The starting design is a nanobody that sits on its target mainly through its CDR3 loop, with smaller contributions from CDR1 and CDR2. The target is an alanyl-tRNA synthetase family protein from Actinomycetota, possibly a single domain of it.

Target sequence: MSIGSVEELAPRDSYLHTNEGKVLAVYEDGIVLDRTVFYARGGGQPGDVGVIRWDGGEAEIIDTFRKDGVPFHQVAPGSVLPDPGTPVEAVIDWDRRYLTMRTHTALHALSGVVFRDFGAKVTGGNMIPGEARMDFELDGISVEFGKMVEDRLNAELVKGYPTEIIEMAREEALQDPDLIRTKVNLIPEYVKMIRVVDIVGLDRQADGGTHVASTLEVGRVEVVKTESKGRENKRMRIRIVGPAAPPSPEEG

Starting nanobody: QVQLQESGGGLVQAGGSLRLSCAASGGTYRLFAMAWFRQAPGKAREFAAGILTFGDSTDYEDSVKGRFTISRDNAKNTMYLQMNSLKPEDTAVYYCAATPYYDDDFDYSEDEFDYWGKGTQVTVSS

Residues are numbered sequentially along each chain, not by an antibody scheme. All structures and binding effects described here are predicted by computation, not measured.

In CDR3, Tyr101 lies against target Asn126, Met127, Ile128, Ala132 and Arg133, while Tyr102 rests on target Arg41, Gly42 and Gly44. The binder's acidic Asp111, Glu112 and Asp114 face a basic patch made of target Arg133, Lys229, Arg235 and Arg237. Each round makes swaps in the parent sequence, meaning the best design so far.

The first round is F54M/T99V/D104K/D114S. Phe54 in CDR2 packs on target Arg41 and Asp63. In CDR3, Thr99 grazes target Arg133, Asp104 grazes Gly42 and Gly43, and Asp114 forms salt bridges with Arg133 and Arg237. The variant is predicted to bind far more weakly and is dropped. No reliable pose emerges. Removing acids beside a basic surface may hurt, but no single swap can be blamed.

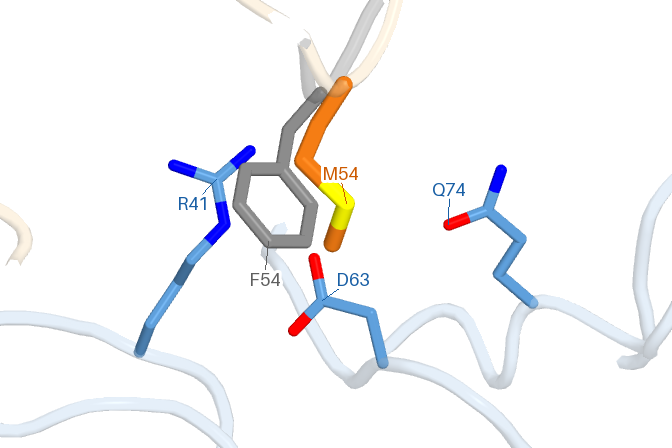
F54M laid onto the parent's pose near target Arg41, Asp63 and Gln74, with the old side chain gray, the new one orange and target residues blue. Throughout, dashed lines are the polar contacts of just the one model drawn; the discussion ignores those that don't recur across predictions.

Next, F54G/D104E removes the ring lying on target Arg41 and Asp63 and lengthens the acid near Gly42 and Gly43. Predicted binding is about the same, so the parent stays. Gly54 makes no lasting contact and Glu104 still only brushes the glycines, which suggests that the ring contributes little.

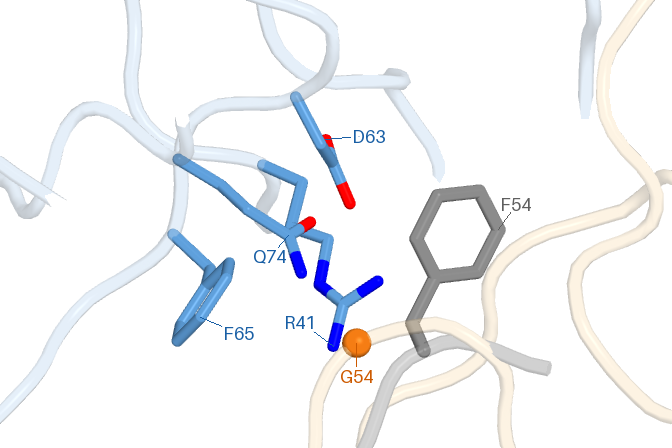
F54G with target Arg41, Asp63, Phe65 and Gln74.

F54R/T99N replaces the same ring, along with the threonine that grazes target Arg133. This is predicted to weaken binding and is not kept. Arg54 hardly reaches target Arg41, Asn99 still grazes Arg133, and binder Tyr102 loses its packing on target Gly42. A positive charge near Arg41 may be unwelcome, though Asn99 could also matter.

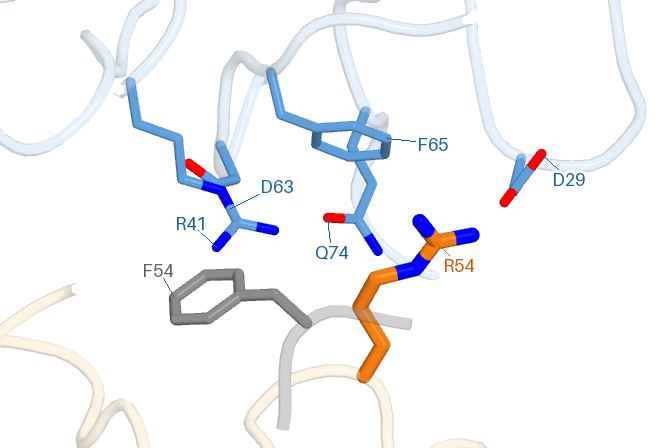
F54R with target Asp29, Arg41, Asp63, Phe65 and Gln74.

In CDR1, Y29K replaces a tyrosine that packs on target Ile128 and Pro129 and hydrogen bonds to the Pro129 backbone. Predicted binding is essentially unchanged, and Tyr29 stays. The lysine keeps the Ile128 contact and forms a salt bridge with target Glu131, apparently an even trade.

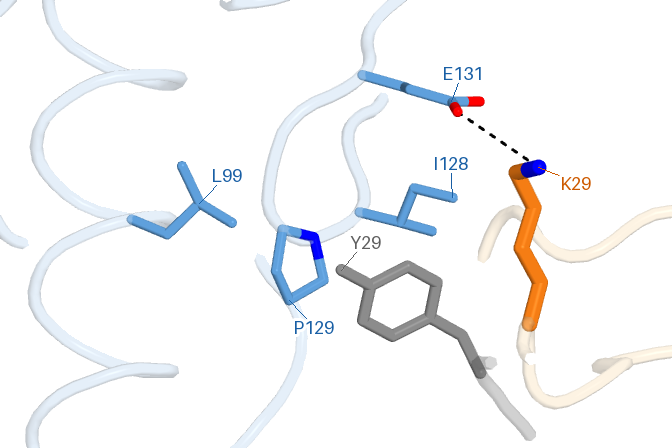
Y29K with target Leu99, Ile128, Pro129 and Glu131.

P100H/D114E alters the CDR3 proline on target Ile128 and the aspartate paired with Arg133 and Arg237. The variant is predicted to bind more weakly and is set aside. Both new residues keep those contacts. Binder Asp104 gains a hydrogen bond to the target Gly43 backbone, while binder Glu112 loses its salt bridge to Lys229. These small shifts do not clearly explain the result.

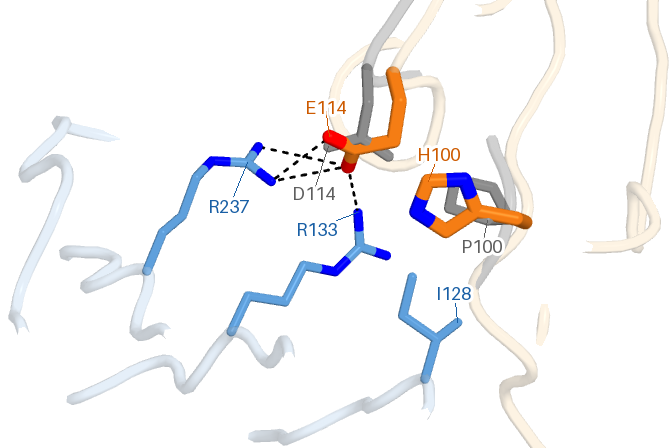
D114E and P100H with target Ile128, Arg133 and Arg237.

The following round is F54G/G55D/D56G/D103S. Phe54 lies on target Arg41 and Asp63, its CDR2 neighbors Gly55 and Asp56 make no steady contact, and Asp103 in CDR3 grazes target Asn126. Together the swaps are predicted to strengthen binding, and the variant becomes the parent sequence. Gly54 brushes target Gln74, Ser103 still grazes Asn126, and positions 55 and 56 remain without contacts. The bridge from binder Glu112 to Lys229 disappears here too. The contacts do not account for the gain, though rearranging glycines may let CDR2 take a more comfortable shape.

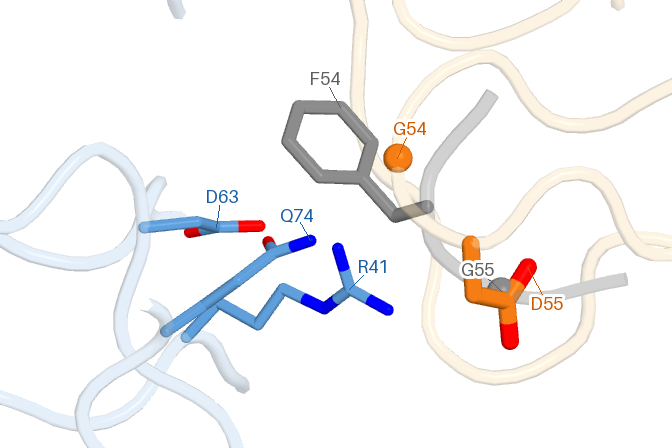
F54G and G55D with target Arg41, Asp63 and Gln74.

L52D/P100M changes a CDR2 leucine with no steady contact and the proline on target Ile128. This design is predicted to bind more tightly, and both swaps carry forward. Asp52 forms a salt bridge with target Arg41, and binder Asp55 and Phe32 now engage that arginine too. Binder Arg30 hydrogen bonds to target Gln74. Met100 packs on Ile128, while binder Tyr29 leaves it. Surrounding Arg41 with acids is a plausible source of the gain, although methionine may share the credit.

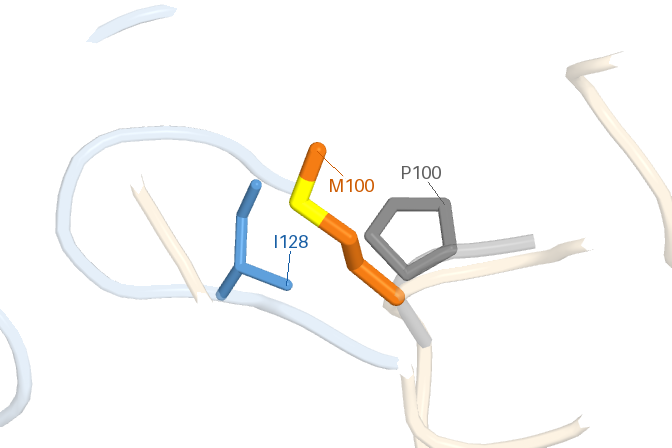
P100M with target Ile128.

Then comes R30F/G54Q/Y101F/S103L. Arg30 in CDR1 packs on target Ile62 and hydrogen bonds to Gln74, which the Gly54 backbone now also bonds. Tyr101 covers the target surface from Asn126 to Arg133, and Ser103 grazes Asn126. The set is predicted to weaken binding greatly and is discarded. With no dependable pose to inspect, lost polar groups and added bulk are both possible causes.

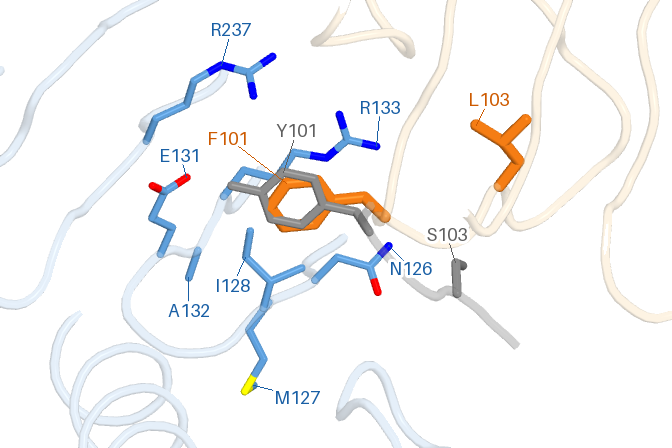
Y101F and S103L with target Asn126, Met127, Ile128, Glu131, Ala132, Arg133 and Arg237.

T28K changes a CDR1 threonine that has no steady contact with the target. The swap is predicted to strengthen binding and joins the parent sequence. Lys28 makes no steady contact either, so any effect is presumably indirect, perhaps through loop shape or long-range charge.

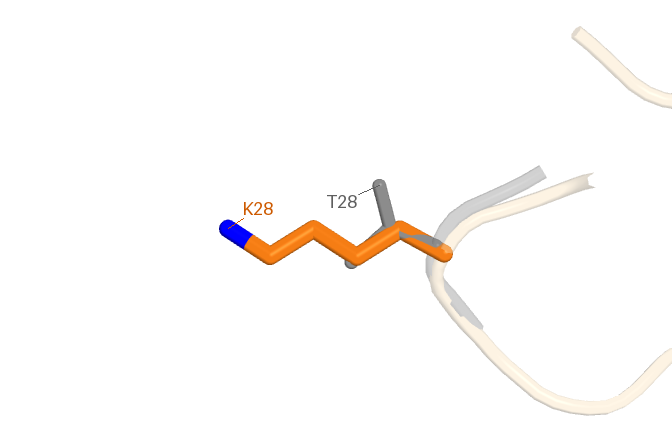
T28K, with no target residue close enough to be drawn.

Y102R replaces the ring that rests on target Arg41, Gly42 and Gly44, at a position whose backbone hydrogen bonds to Asn126. The variant is predicted to bind much more weakly and is rejected. Arg102 still packs on Arg41, bringing like charges together, but loses the glycines and the backbone bond. Binder Arg30 lets go of target Ile62, Asp63 and Gln74, while binder Asp114 gains contacts with Arg235 and Arg237. Repulsion probably adds to the cost of losing a flat ring that suits the exposed backbone of a glycine-rich loop.

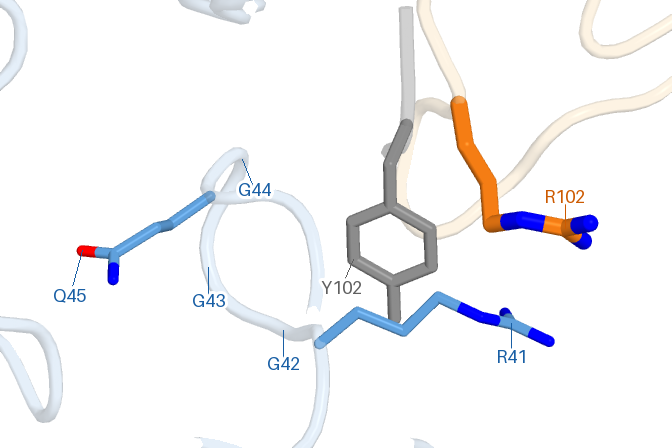
Y102R with target Arg41, Gly42, Gly43, Gly44 and Gln45.

Y102N/D111Y changes that tyrosine again, together with the aspartate that packs on target Lys229 and bonds through its backbone to Arg235. Predicted binding is far weaker, and the parent stands. Tyr111 preserves those contacts. Asn102 keeps the backbone bond to Asn126 but none of the packing, and binder Arg30 and Phe32 lose contacts as well. Since asparagine is neutral, the missing ring is a likely common cause in both rounds, though D111Y may contribute.

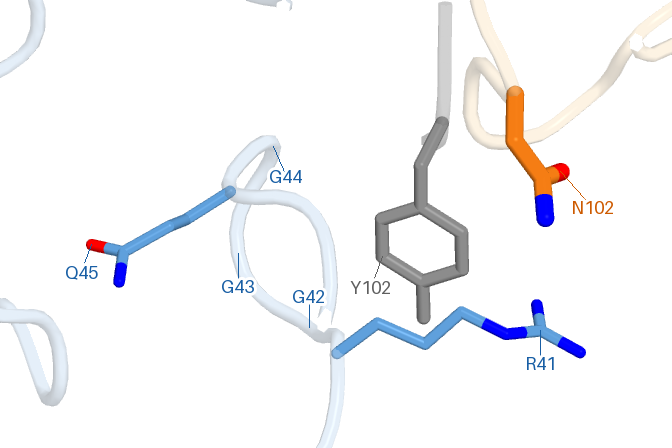
Y102N with target Arg41, Gly42, Gly43, Gly44 and Gln45.

Next door, Y101L replaces the tyrosine lying on target Asn126, Met127, Ile128, Ala132 and Arg133. This swap alone is predicted to weaken binding sharply, so Tyr101 remains. Leucine keeps most of that packing but misses Ala132. Binder Asp104 and Asp111 pick up contacts, but the Tyr102 backbone bond to target Asn126, the Glu112 bridge to Lys229 and framework Ala75's packing on target Pro77 all go. The tyrosine's length and flat shape seem to both fill this site and position the loop.

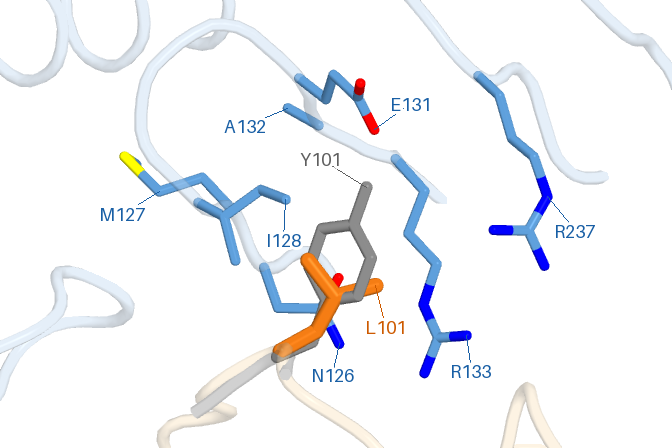
Y101L with target Asn126, Met127, Ile128, Glu131, Ala132, Arg133 and Arg237.

In K28T/F32Y/G54N/M100P, Lys28 starts with no steady contact, Phe32 packs on target Arg41, the Gly54 backbone bonds to Gln74, and Met100 packs on Ile128. The variant is predicted to bind far more weakly and is not adopted. Thr28 touches nothing steadily, Pro100 stays on Ile128, and Asn54 hydrogen bonds to target Asp63. Tyr32 only skims Arg41, binder Asp52 and Asp55 lose their bridges to it, and binder Arg30 loses Gln74. Disruption around Arg41 is a likely cause, alongside the reversal of T28K.

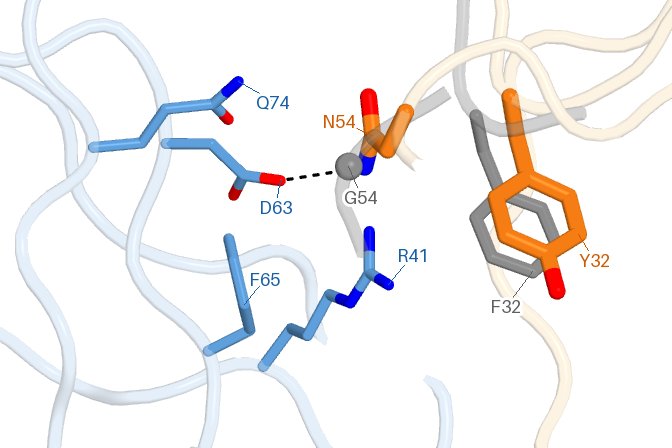
G54N and F32Y with target Arg41, Asp63, Phe65 and Gln74.

D55F replaces the CDR2 aspartate that pairs with target Arg41 and packs on Phe65. It is predicted to weaken binding, and Asp55 is retained. Phe55 still packs on Phe65 but cannot form the salt bridge. Other binder contacts go too: Asp52 with Arg41, Gly54 with Gln74, and Glu112 with Lys229. Charge appears to matter more here than hydrophobic bulk.

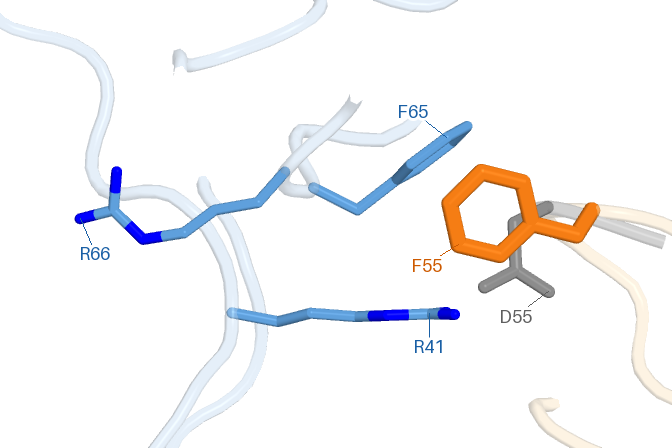
D55F with target Arg41, Phe65 and Arg66.

D55F/T99I/Y101D/D111S combines that swap with changes to Thr99, which grazes target Arg133, Tyr101, which covers Asn126 through Arg133, and Asp111, which contacts Lys229 and Arg235. The design is predicted to bind much more weakly and is dropped. It yields no trustworthy pose. The earlier single swaps make positions 55 and 101 the natural suspects.

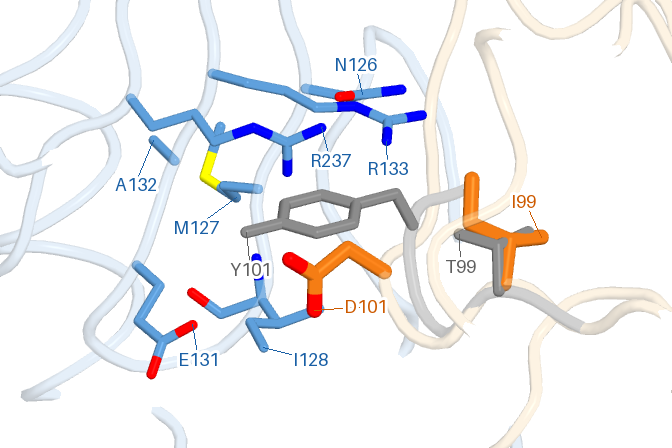
Y101D and T99I laid onto the parent's pose, with target Asn126, Met127, Ile128, Glu131, Ala132, Arg133 and Arg237.

F32D/M100Y/Y101W/E112Q changes Phe32 on target Arg41, Met100 on Ile128, Tyr101 in its broad site, and Glu112, which bridges Arg133, Lys229 and Arg235. These swaps are predicted to weaken binding greatly, and the parent is kept. The pose shifts. Tyr100 stays on Ile128, but Trp101 moves to target Gly44, Gln45 and Pro46 while still contacting Asn126, and Gln112 merely brushes Arg133. Asp32 pairs with Arg41, yet binder Asp55 loses that partner, and binder Arg30 leaves Ile62 and Gln74 to sit unfavorably near Arg41. An oversized ring and a lost charge could both contribute.

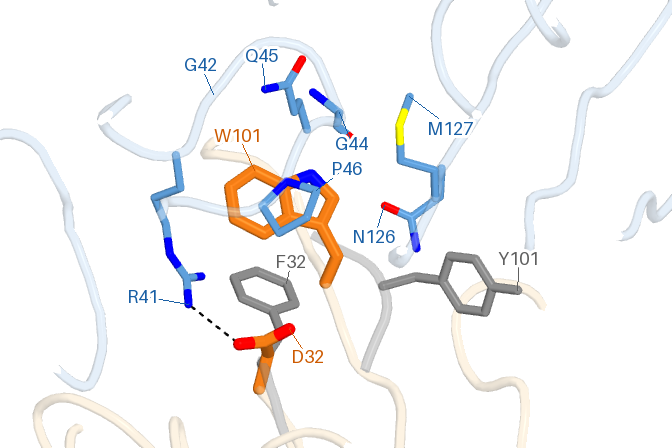
Y101W and F32D with target Arg41, Gly42, Gly44, Gln45, Pro46, Asn126 and Met127.

The best design overall carries T28K/L52D/F54G/G55D/D56G/P100M/D103S. It has a confidently modelled interface and is predicted to bind far more tightly than the start.

Final nanobody: QVQLQESGGGLVQAGGSLRLSCAASGGKYRLFAMAWFRQAPGKAREFAAGIDTGDGSTDYEDSVKGRFTISRDNAKNTMYLQMNSLKPEDTAVYYCAATMYYSDDFDYSEDEFDYWGKGTQVTVSS

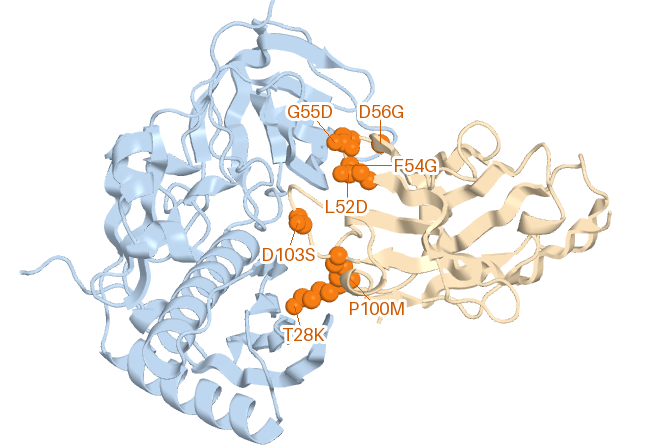
The whole final complex, with the target pale blue, the binder pale orange and side chains that differ from the start as orange spheres.

The predictions favor a binder built on two CDR3 tyrosines: Tyr101 across target Asn126, Met127, Ile128, Ala132 and Arg133, and Tyr102 on the Arg41–Gly44 loop. They also favor acids facing both basic regions of the target. Binder Asp52 and Asp55, supported by Phe32, surround Arg41, while Asp111, Glu112 and Asp114 meet the patch around Arg133, although those CDR3 acids were never changed alone.

Around this core, the favored design has Arg30 reaching target Ile62, Asp63 and Gln74, glycine at 54, and methionine at 100 against Ile128. Position 29 accepts tyrosine or lysine, and lysine is preferred at 28 for reasons the contacts leave open. The predictions argue against replacing either central tyrosine, placing positive charge beside target Arg41, or trading the Asp55 salt bridge for hydrophobic bulk.